The surface that this antibody Fv covers on its target, a polyketide synthase from Actinomycetes (possibly a single domain of it), has two characters. One part is a largely helical patch of aromatic and small nonpolar side chains. Beside it, a loop and a short helical stretch carry several acidic residues.

Target sequence: MLSAIVVNRMEPRYADRVAGLFADLDATDFPARMGTRRRELFAFDGVYLHIQDFPDSDGLAVIDEAWRDADPRFVKICADLTPIVPPYDDTCVAHEDHIAVRSYAWEQS

Starting binder: VH: EVQLVQSGAEVKKPGSSVKVSCKASGGVFLMDSISWVRQAPGQGLEWMGGIIILFGKTNYAQKFQGRVTITADESTSTAYMELSSLRSEDTAVYYCARSYSNRKGGIDSWGQGTLVTVSS VL: NFMLTQPHSVSESPGKTVTISCTRSSGSIRSRSVYWYQQRPGSAPTTVIYRNNKRPSGVPDRFSGSIDSSSNSASLTISGLKTEDEADYYCQSSESRGGYLVFGGGTKLTVL

Backbone model:
Amino acid sequence: MLSAIVVNRMEPRYADRVAGLFADLDATDFPARMGTRRRELFAFDGVYLHIQDFPDSDGLAVIDEAWRDADPRFVKICADLTPIVPPYDDTCVAHEDHIAVRSYAWEQS
Amino acid sequence: EVQLVQSGAEVKKPGSSVKVSCKASGGVFLMDSISWVRQAPGQGLEWMGGIIILFGKTNYAQKFQGRVTITADESTSTAYMELSSLRSEDTAVYYCARSYSNRKGGIDSWGQGTLVTVSS
Amino acid sequence: NFMLTQPHSVSESPGKTVTISCTRSSGSIRSRSVYWYQQRPGSAPTTVIYRNNKRPSGVPDRFSGSIDSSSNSASLTISGLKTEDEADYYCQSSESRGGYLVFGGGTKLTVL
């Protein structure tokens, strides 16, 4: 299983609103079409973590394809999130700037 | 398939400004990231700056900071690059280019180029 | 900031294989993807390799890309050279943050 972790800024008061937006998306068949098996959202003191699991795919490649395909549901949630989940800082100029780099992994066999 | 069509060639005097347009078709413009890259005669490719349409966020190469303005009009799916205080060394072909899947680091579509000639 | 250094020119005969190097001056070549562009005289560039080693649709499989961490470089390899491959080739990467694109100086490929 390959996880992609997206990191943004988010004021804590927006956490429920963001969860609602993803709940609406996840009620459609879009996650299955994109390849998302699992989604988790975390908020920690102004930091927002979005974890997506892709069991058989490179998560960066899956997210890139979603941006390229531009499904109307994906476009809508990206647009709805922009004013409330801003870039982490002014050096984040593209979506991939928000993707955490895995520095260690271990799995019990 | 995204296509990028740029405005026509321009001849300008030193000290003036030029604004080059780049109309995108075949995709969803809101999801695009547009870069501007120039090439002086006989020279290599030089990145000037870019815009991420969704965020309205611009970023400029230090060399052009203060002289270049990049904008976009979502309603017409058109990006613009304006270069002010033109000098003869600004004579170049100016390309618009779409970044690969809203990612920095790569270009997947190039406009045809716009020749800007700055002569006294 | 970093630079990407390419040889000024390379040449090889039709049917042979050529490799064009692209060496990164600081930071790891693996920290950001490398892209390769072909530019024929009088034409706009076209992308021949994206994300280090992938080919866009319509690019022949005789074009390939690779990364070598030990030399901190990327390579474009063109096998079975054809006269239509004669062009300028640019590698490109980006800053880790800040969004700046960095192009190599370009390599003129001559097919003799």
């Amino acid at each position: 299983m390959l996880s992609a972790i997206v990191v943004n800024r988010m004021e804590p008061r927006y956490a429920d609103r963001v969860a609602g937006l993803f709940a609406d998306l996840d009620a459609t068949d879009f996650p299955a079409r994109m390849g998302t098996r699992r989604r988790e959202l975390f908020a920690f003191d102004g930091v927002y973590l979005h974890i997506q699991d892709f069991p058989d795919s490179d998560g960066l490649a899956v997210i890139d394809e979603a941006w390229r395909d531009a499904d109307p549901r994906f476009v809508k949630i990206c647009a709805d999130l922009t004013p409330i989940v801003p870039p982490y800082d002014d050096t984040c100029v593209a979506h991939e700037d928000h993707i955490a780099v895995r520095s260690y992994a271990w799995e019990q066999s | 398939e995204v296509q990028l069509v740029q405005s026509g060639a321009e001849v300008k005097k030193p000290g003036s400004s030029v604004k080059v347009s780049c109309k995108a078709s075949g995709g969803v413009f809101l999801m695009d990231s547009i870069s501007w890259v120039r090439q002086a005669p006989g020279q290599g490719l030089e990145w000037m700056g870019g815009i991420i349409i969704l965020f309205g966020k611009t970023n400029y190469a230090q060399k052009f900071q203060g002289r270049v303005t990049i904008t976009a009009d979502e309603s017409t799916s058109t990006a613009y690059m304006e270069l002010s205080s033109l000098r003869s060394e600004d004579t170049a072909v100016y390309y618009c280019a779409r970044s690969y899947s809203n990612r920095k680091g790569g270009i997947d579509s190039w406009g045809q180029g716009t020749l800007v000639t700055v002569s006294s | 900031n970093f630079m990407l250094t390419q040889p000024h020119s390379v040449s090889e005969s039709p049917g042979k294989t050529v490799t064009i190097s692209c060496t990164r001056s600081s930071g790891s070549i693996r920290s950001r993807s490398v892209y390769w562009y072909q530019q024929r005289p009088g034409s706009a560039p076209t992308t021949v390799i994206y994300r280090n080693n992938k080919r866009p649709s319509g690019v022949p499989d005789r074009f390939s890309g690779s990364i070598d961490s030990s030399s901190n470089s990327a390579s474009l390899t063109i096998s079975g050279l054809k006269t239509e491959d004669e062009a300028d080739y640019y590698c490109q990467s980006s800053e880790s943050r800040g969004g700046y694109l960095v192009f190599g100086g370009g390599t003129k490929l001559t097919v003799l």

Every structure and every effect on binding described here is computed by a model, not measured. Residues are numbered sequentially along each chain, not by an antibody scheme, and binder residues are marked heavy or light.

At the start, heavy V28, M31, L54 and F55 cover the nonpolar patch around target W67, F74, V75 and C78. Heavy R103 and K104 and light R32 and R97 form salt bridges on the acidic side, with target D89, E96 and D97.

## Step 1: heavy K104P

Introduced into the binder, heavy K104P improves the predicted affinity. In CDR-H3, the lysine lies against target A94, E96 and D97 and forms a salt bridge with D97. Proline keeps only the A94 contact, but the surroundings adjust. Heavy N102 gains hydrogen bonds to target D64 and the E96 backbone, light R97 trades its salt bridge with target D89 for a bond to the D97 backbone, and heavy K57 lets go of target D90.

Proline restricts the backbone, so it may favor a loop shape worth more than the lost charge pairs. This variant becomes the running best.

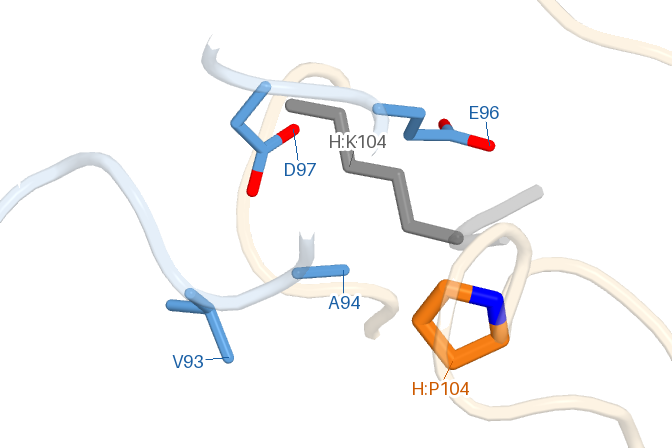
Heavy K104P near target V93, A94, E96 and D97, with the old side chain gray, the new one orange and target residues blue. Dashes in these pictures mark polar contacts in a single prediction; the text goes by what most predictions agree on, which may be fewer bonds.

## Step 2: heavy N102L

Heavy N102L makes predicted binding much weaker. The asparagine rests against target W67 and H95 while hydrogen bonding to D64 and, backbone to backbone, to E96. With leucine, the model cannot place the binder reliably. Leucine is similar in size but has no polar amide, which suggests that filling the space is not enough. The edit is dropped.

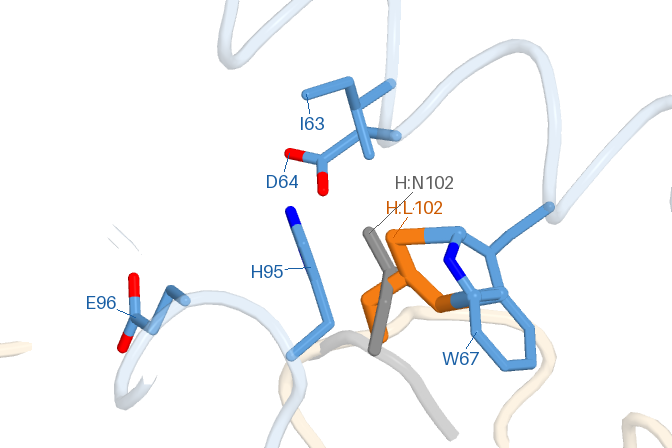
Heavy N102L among target D64, W67, H95 and E96.

## Step 3: heavy M31H and R103G

Checked in silico, heavy M31H with heavy R103G looks like a major downgrade. The methionine sits on target W67, F74 and V75, and the arginine pairs with target D64 and E96. No trustworthy complex emerges for the variant. Histidine brings polarity to a greasy patch, while glycine removes a charge and frees the backbone. Either could be responsible, and neither is kept.

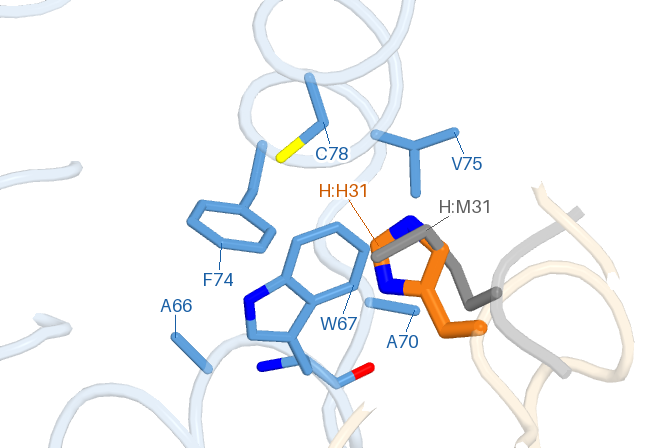
Heavy M31H against target W67, A70, F74, V75 and C78.

## Step 4: light R97N

For the light R97N variant, binding to the target is predicted to deteriorate sharply. This CDR-L3 arginine lies along target T91 and D97, hydrogen bonding to the first and to the backbone of the second. Asparagine is shorter and neutral, so it plausibly suits this acidic region less well, although its own contacts cannot be assigned. The arginine stays.

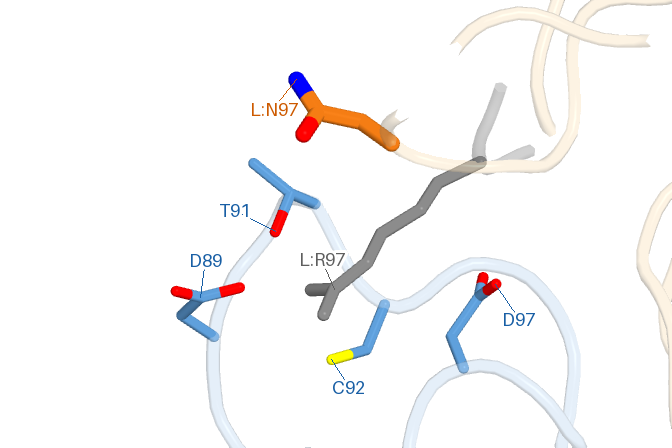
Light R97N beside target D89, T91, C92 and D97.

## Step 5: heavy N102D

From what the model says, heavy N102D likely diminishes binding a great deal. Aspartate has nearly the shape of asparagine, but its side chain cannot donate a hydrogen bond and would bring a negative charge near target D64 and E96. Repulsion is a reasonable inference, though the modelled complex is too uncertain to show it. The running best is unchanged.

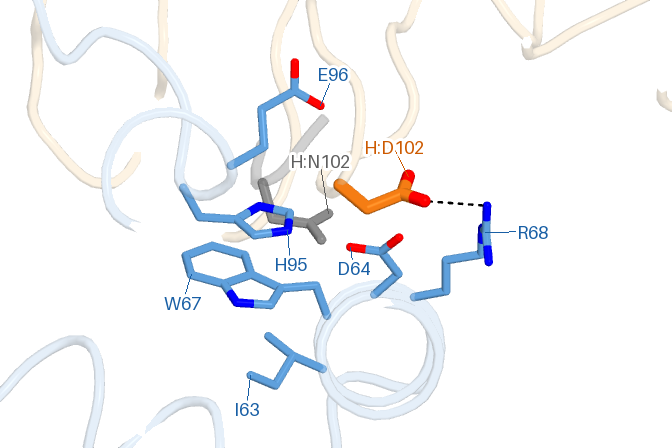
Heavy N102D with target D64, W67, R68, H95 and E96.

## Step 6: light G98T

The binder is altered by light G98T, and its predicted grip loosens greatly. The glycine only grazes target V93 and D97, and the variant has no dependable placement, so contacts do not explain the loss. The loop may need a backbone conformation that a branched residue resists. Glycine is retained.

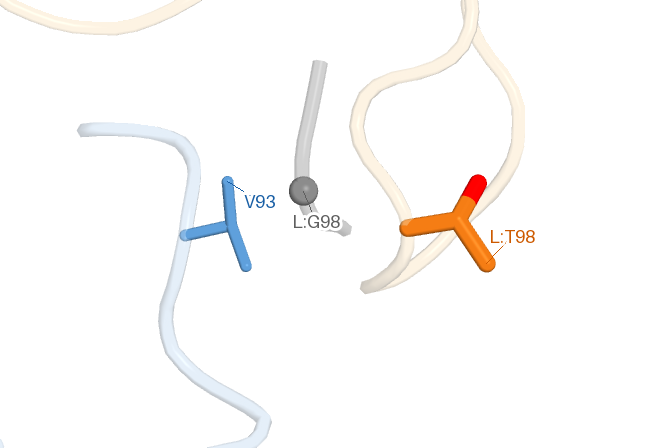
Light G98T next to target V93.

## Step 7: heavy N102K

Placed in the running best, heavy N102K severely compromises the computed affinity. A positive charge might seem a good match for target D64 and E96, yet the model settles on no clear binding arrangement. Taken with leucine and aspartate, this suggests that the site beside target W67 and H95 needs a short, neutral, polar group. The edit is set aside.

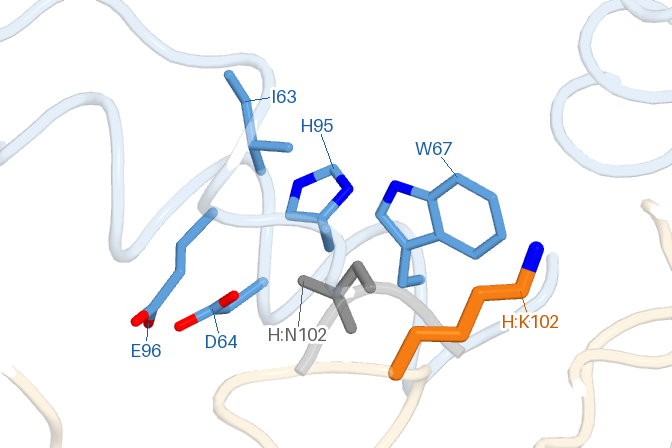
Heavy N102K among target D64, W67, H95 and E96.

## Step 8: light R32S

Light R32S makes modelled binding weaker. In the running best, this CDR-L1 arginine forms a salt bridge with target E96, whereas serine makes no lasting contact with the target. Losing both reach and charge at an acidic surface is the likely cost, and the arginine remains.

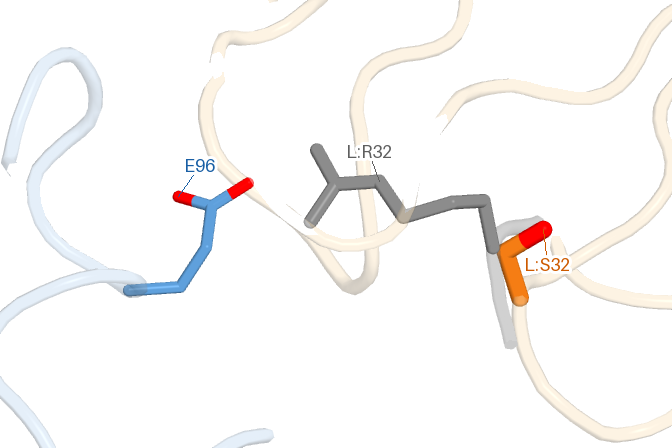
Light R32S and target E96.

## Step 9: heavy L54F

Evaluated in silico, heavy L54F looks like a large step down. The CDR-H2 leucine fits against target W67, C78 and A79. Phenylalanine is also nonpolar, but its broad, rigid ring may not fit the same space. The variant yields no reliable structure to confirm this and is not carried forward.

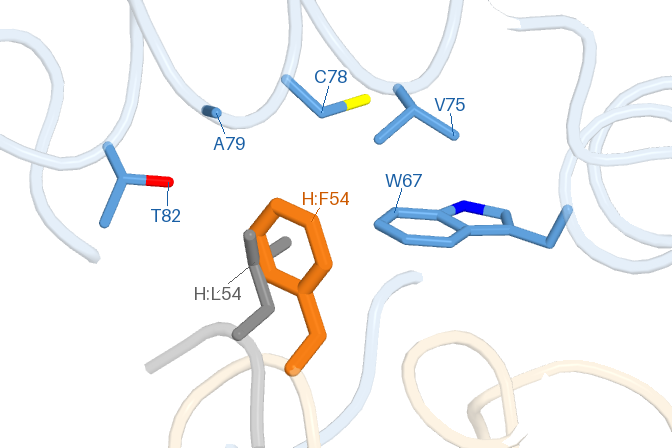
Heavy L54F facing target W67, V75, C78, A79 and T82.

## Step 10: heavy M31F and F55Y

For the variant with heavy M31F and heavy F55Y, binding is expected to improve. Heavy F31 keeps the methionine's contacts with target W67, F74 and V75 and adds A70 and C78. Heavy Y55 stays on target T82 and exchanges A94 for P87. Nearby, heavy L30 now meets target A79, and heavy P104 meets target V93. In return, heavy N102 loses its backbone bond to target E96, and heavy R103 no longer packs against target D64 and E96.

Fuller coverage of the nonpolar patch is a plausible cause, but neither edit can be credited alone. Both enter the running best.

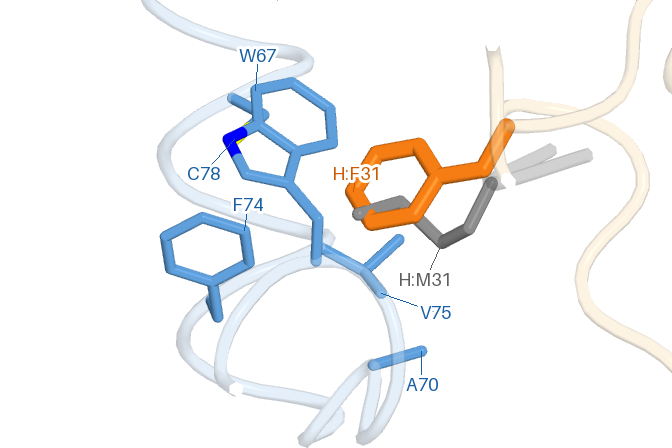
Heavy M31F against target W67, A70, F74, V75 and C78.

## Step 11: heavy L30V

According to the model, heavy L30V likely reduces binding substantially. The leucine touches target A79, while the valine variant cannot be positioned with confidence. Valine is shorter and branches next to the backbone, so it may fall short of the helix or disturb CDR-H1. That modest contact hardly explains so large a loss. Leucine is kept.

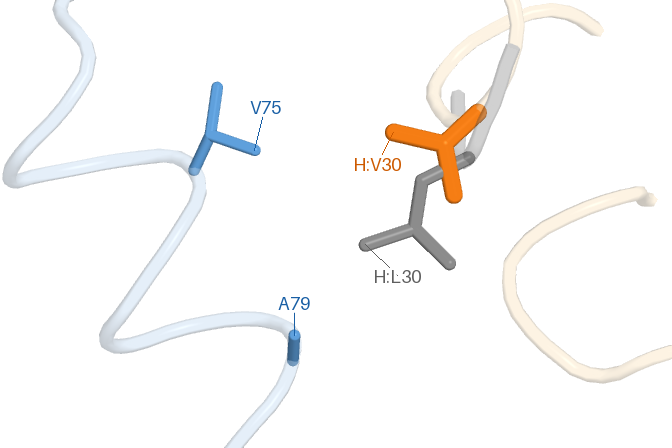
Heavy L30V near target V75 and A79.

## Step 12: heavy L54V

The binder takes the edit heavy L54V, and its modelled hold on the target becomes far looser. The leucine at this stage leans on target W67, and where valine would sit is unresolved. Since a larger and a smaller nonpolar residue both fare badly, the position seems to depend on leucine's particular shape. The running best stands.

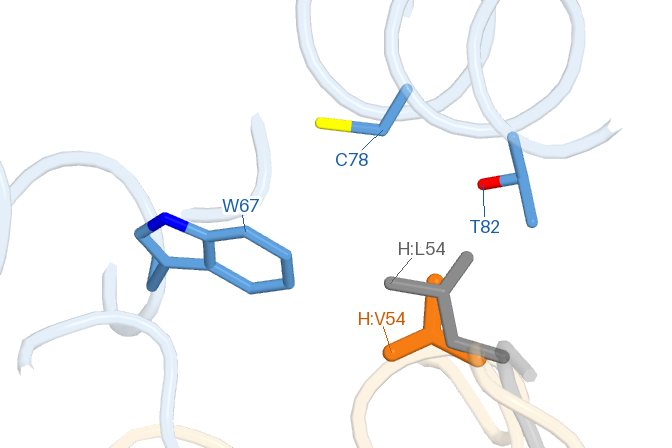
Heavy L54V facing target W67, C78 and T82.

## Step 13: heavy L54H and S101Y

Introduced together, heavy L54H and heavy S101Y give a far lower predicted affinity. Histidine puts a polar ring where leucine meets target W67, and tyrosine adds bulk where serine just brushes target R68 and H95. The resulting complex is uncertain. The earlier edits at heavy 54 cast suspicion on histidine, but tyrosine may contribute too. Both are discarded.

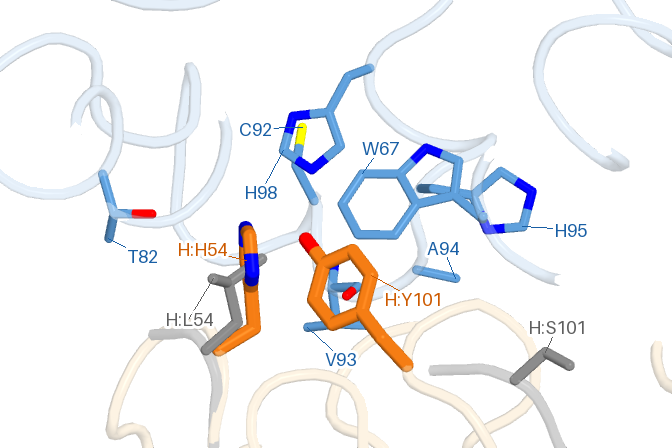
Heavy S101Y and L54H, laid onto the earlier design's pose, with target residues including W67, T82, A94 and H95.

## Step 14: light G99F

Light G99F makes predicted binding much stronger. The glycine has no persistent target contact, and phenylalanine only skims target V93, too little to explain the gain directly. The other changes appear in CDR-H3, where heavy S101 settles against target W67 and R68 and heavy N102 forms a backbone-to-backbone hydrogen bond with target H95. The ring may therefore act indirectly, by helping to position the neighboring loops. The edit joins the running best.

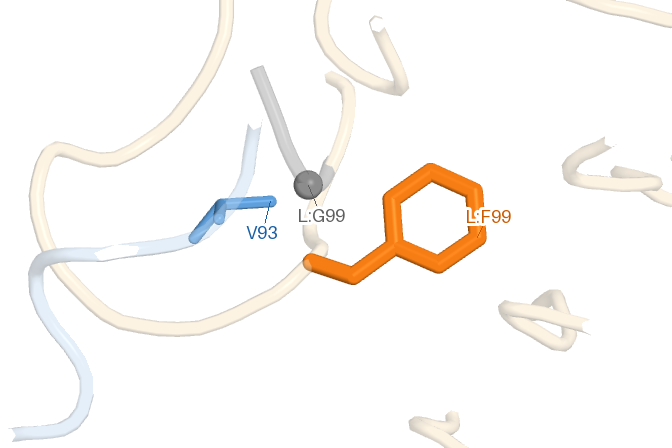
Light G99F next to target V93.

## Step 15: heavy N102D and light G98A

Checked computationally, heavy N102D with light G98A looks like a downgrade. The aspartate loses asparagine's contacts with target W67 and H95, including the backbone bond. The alanine lacks the backbone hydrogen bond that glycine now makes to target D90 and only brushes V93. Heavy L54 leaves target C78, heavy S101 leaves target W67 and R68, and light R51 approaches the like-charged target R68.

New links from heavy S101 to target H95 and from light R32 to target E96 apparently do not compensate. The result agrees with earlier edits at both positions, but their shares cannot be separated. Neither edit is kept.

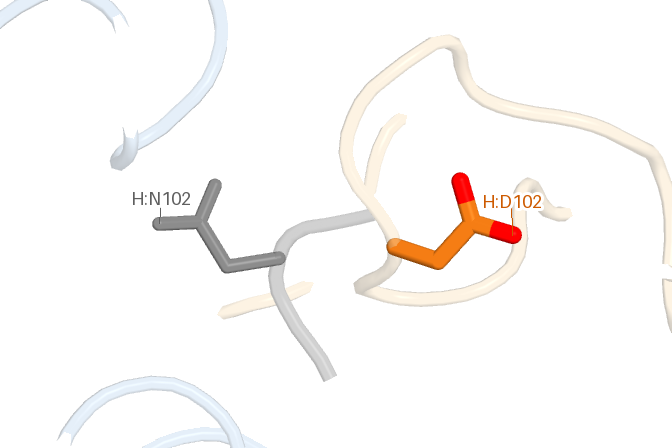
Heavy N102D, with the old binder laid onto the new pose and no target residue close enough to be drawn.

## What the target favors

The best design overall comes from step 14. It carries heavy M31F, F55Y and K104P with light G99F, and is predicted to bind far better than the start, through a confidently modelled interface.

Final binder: VH: EVQLVQSGAEVKKPGSSVKVSCKASGGVFLFDSISWVRQAPGQGLEWMGGIIILYGKTNYAQKFQGRVTITADESTSTAYMELSSLRSEDTAVYYCARSYSNRPGGIDSWGQGTLVTVSS VL: NFMLTQPHSVSESPGKTVTISCTRSSGSIRSRSVYWYQQRPGSAPTTVIYRNNKRPSGVPDRFSGSIDSSSNSASLTISGLKTEDEADYYCQSSESRGFYLVFGGGTKLTVL

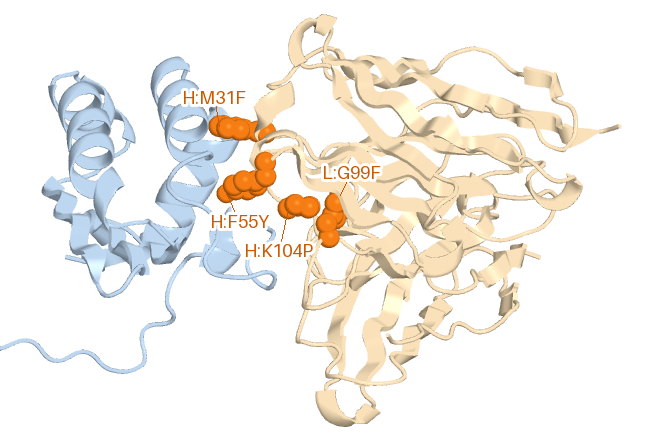
The whole final complex, with the target pale blue, the binder pale orange and side chains that differ from the start as orange spheres.

On the helical patch, the predictions favor closely fitted hydrophobic side chains. Heavy V28 and F31 cover the region around target A70 and V75, heavy L54 meets target W67 and C78, and heavy Y55 reaches target T82 and P87. The aromatics at heavy 31 and 55 are supported as a pair.

On the acidic side, they favor long, positive side chains: heavy R103 for target D64 and E96, light R32 for target D97, and light R97 for target D90. Charge is not preferred everywhere, however. Heavy 102 does best as asparagine against target W67 and H95, and heavy 104 as proline over target V93 and A94. In CDR-L3, glycine at light 98 and phenylalanine at light 99 are favored, perhaps for their effect on loop shape.

The predictions argue against replacing heavy N102, resizing heavy L54, shortening heavy L30, adding a side chain at light 98, or trading the interface arginines for small neutral residues.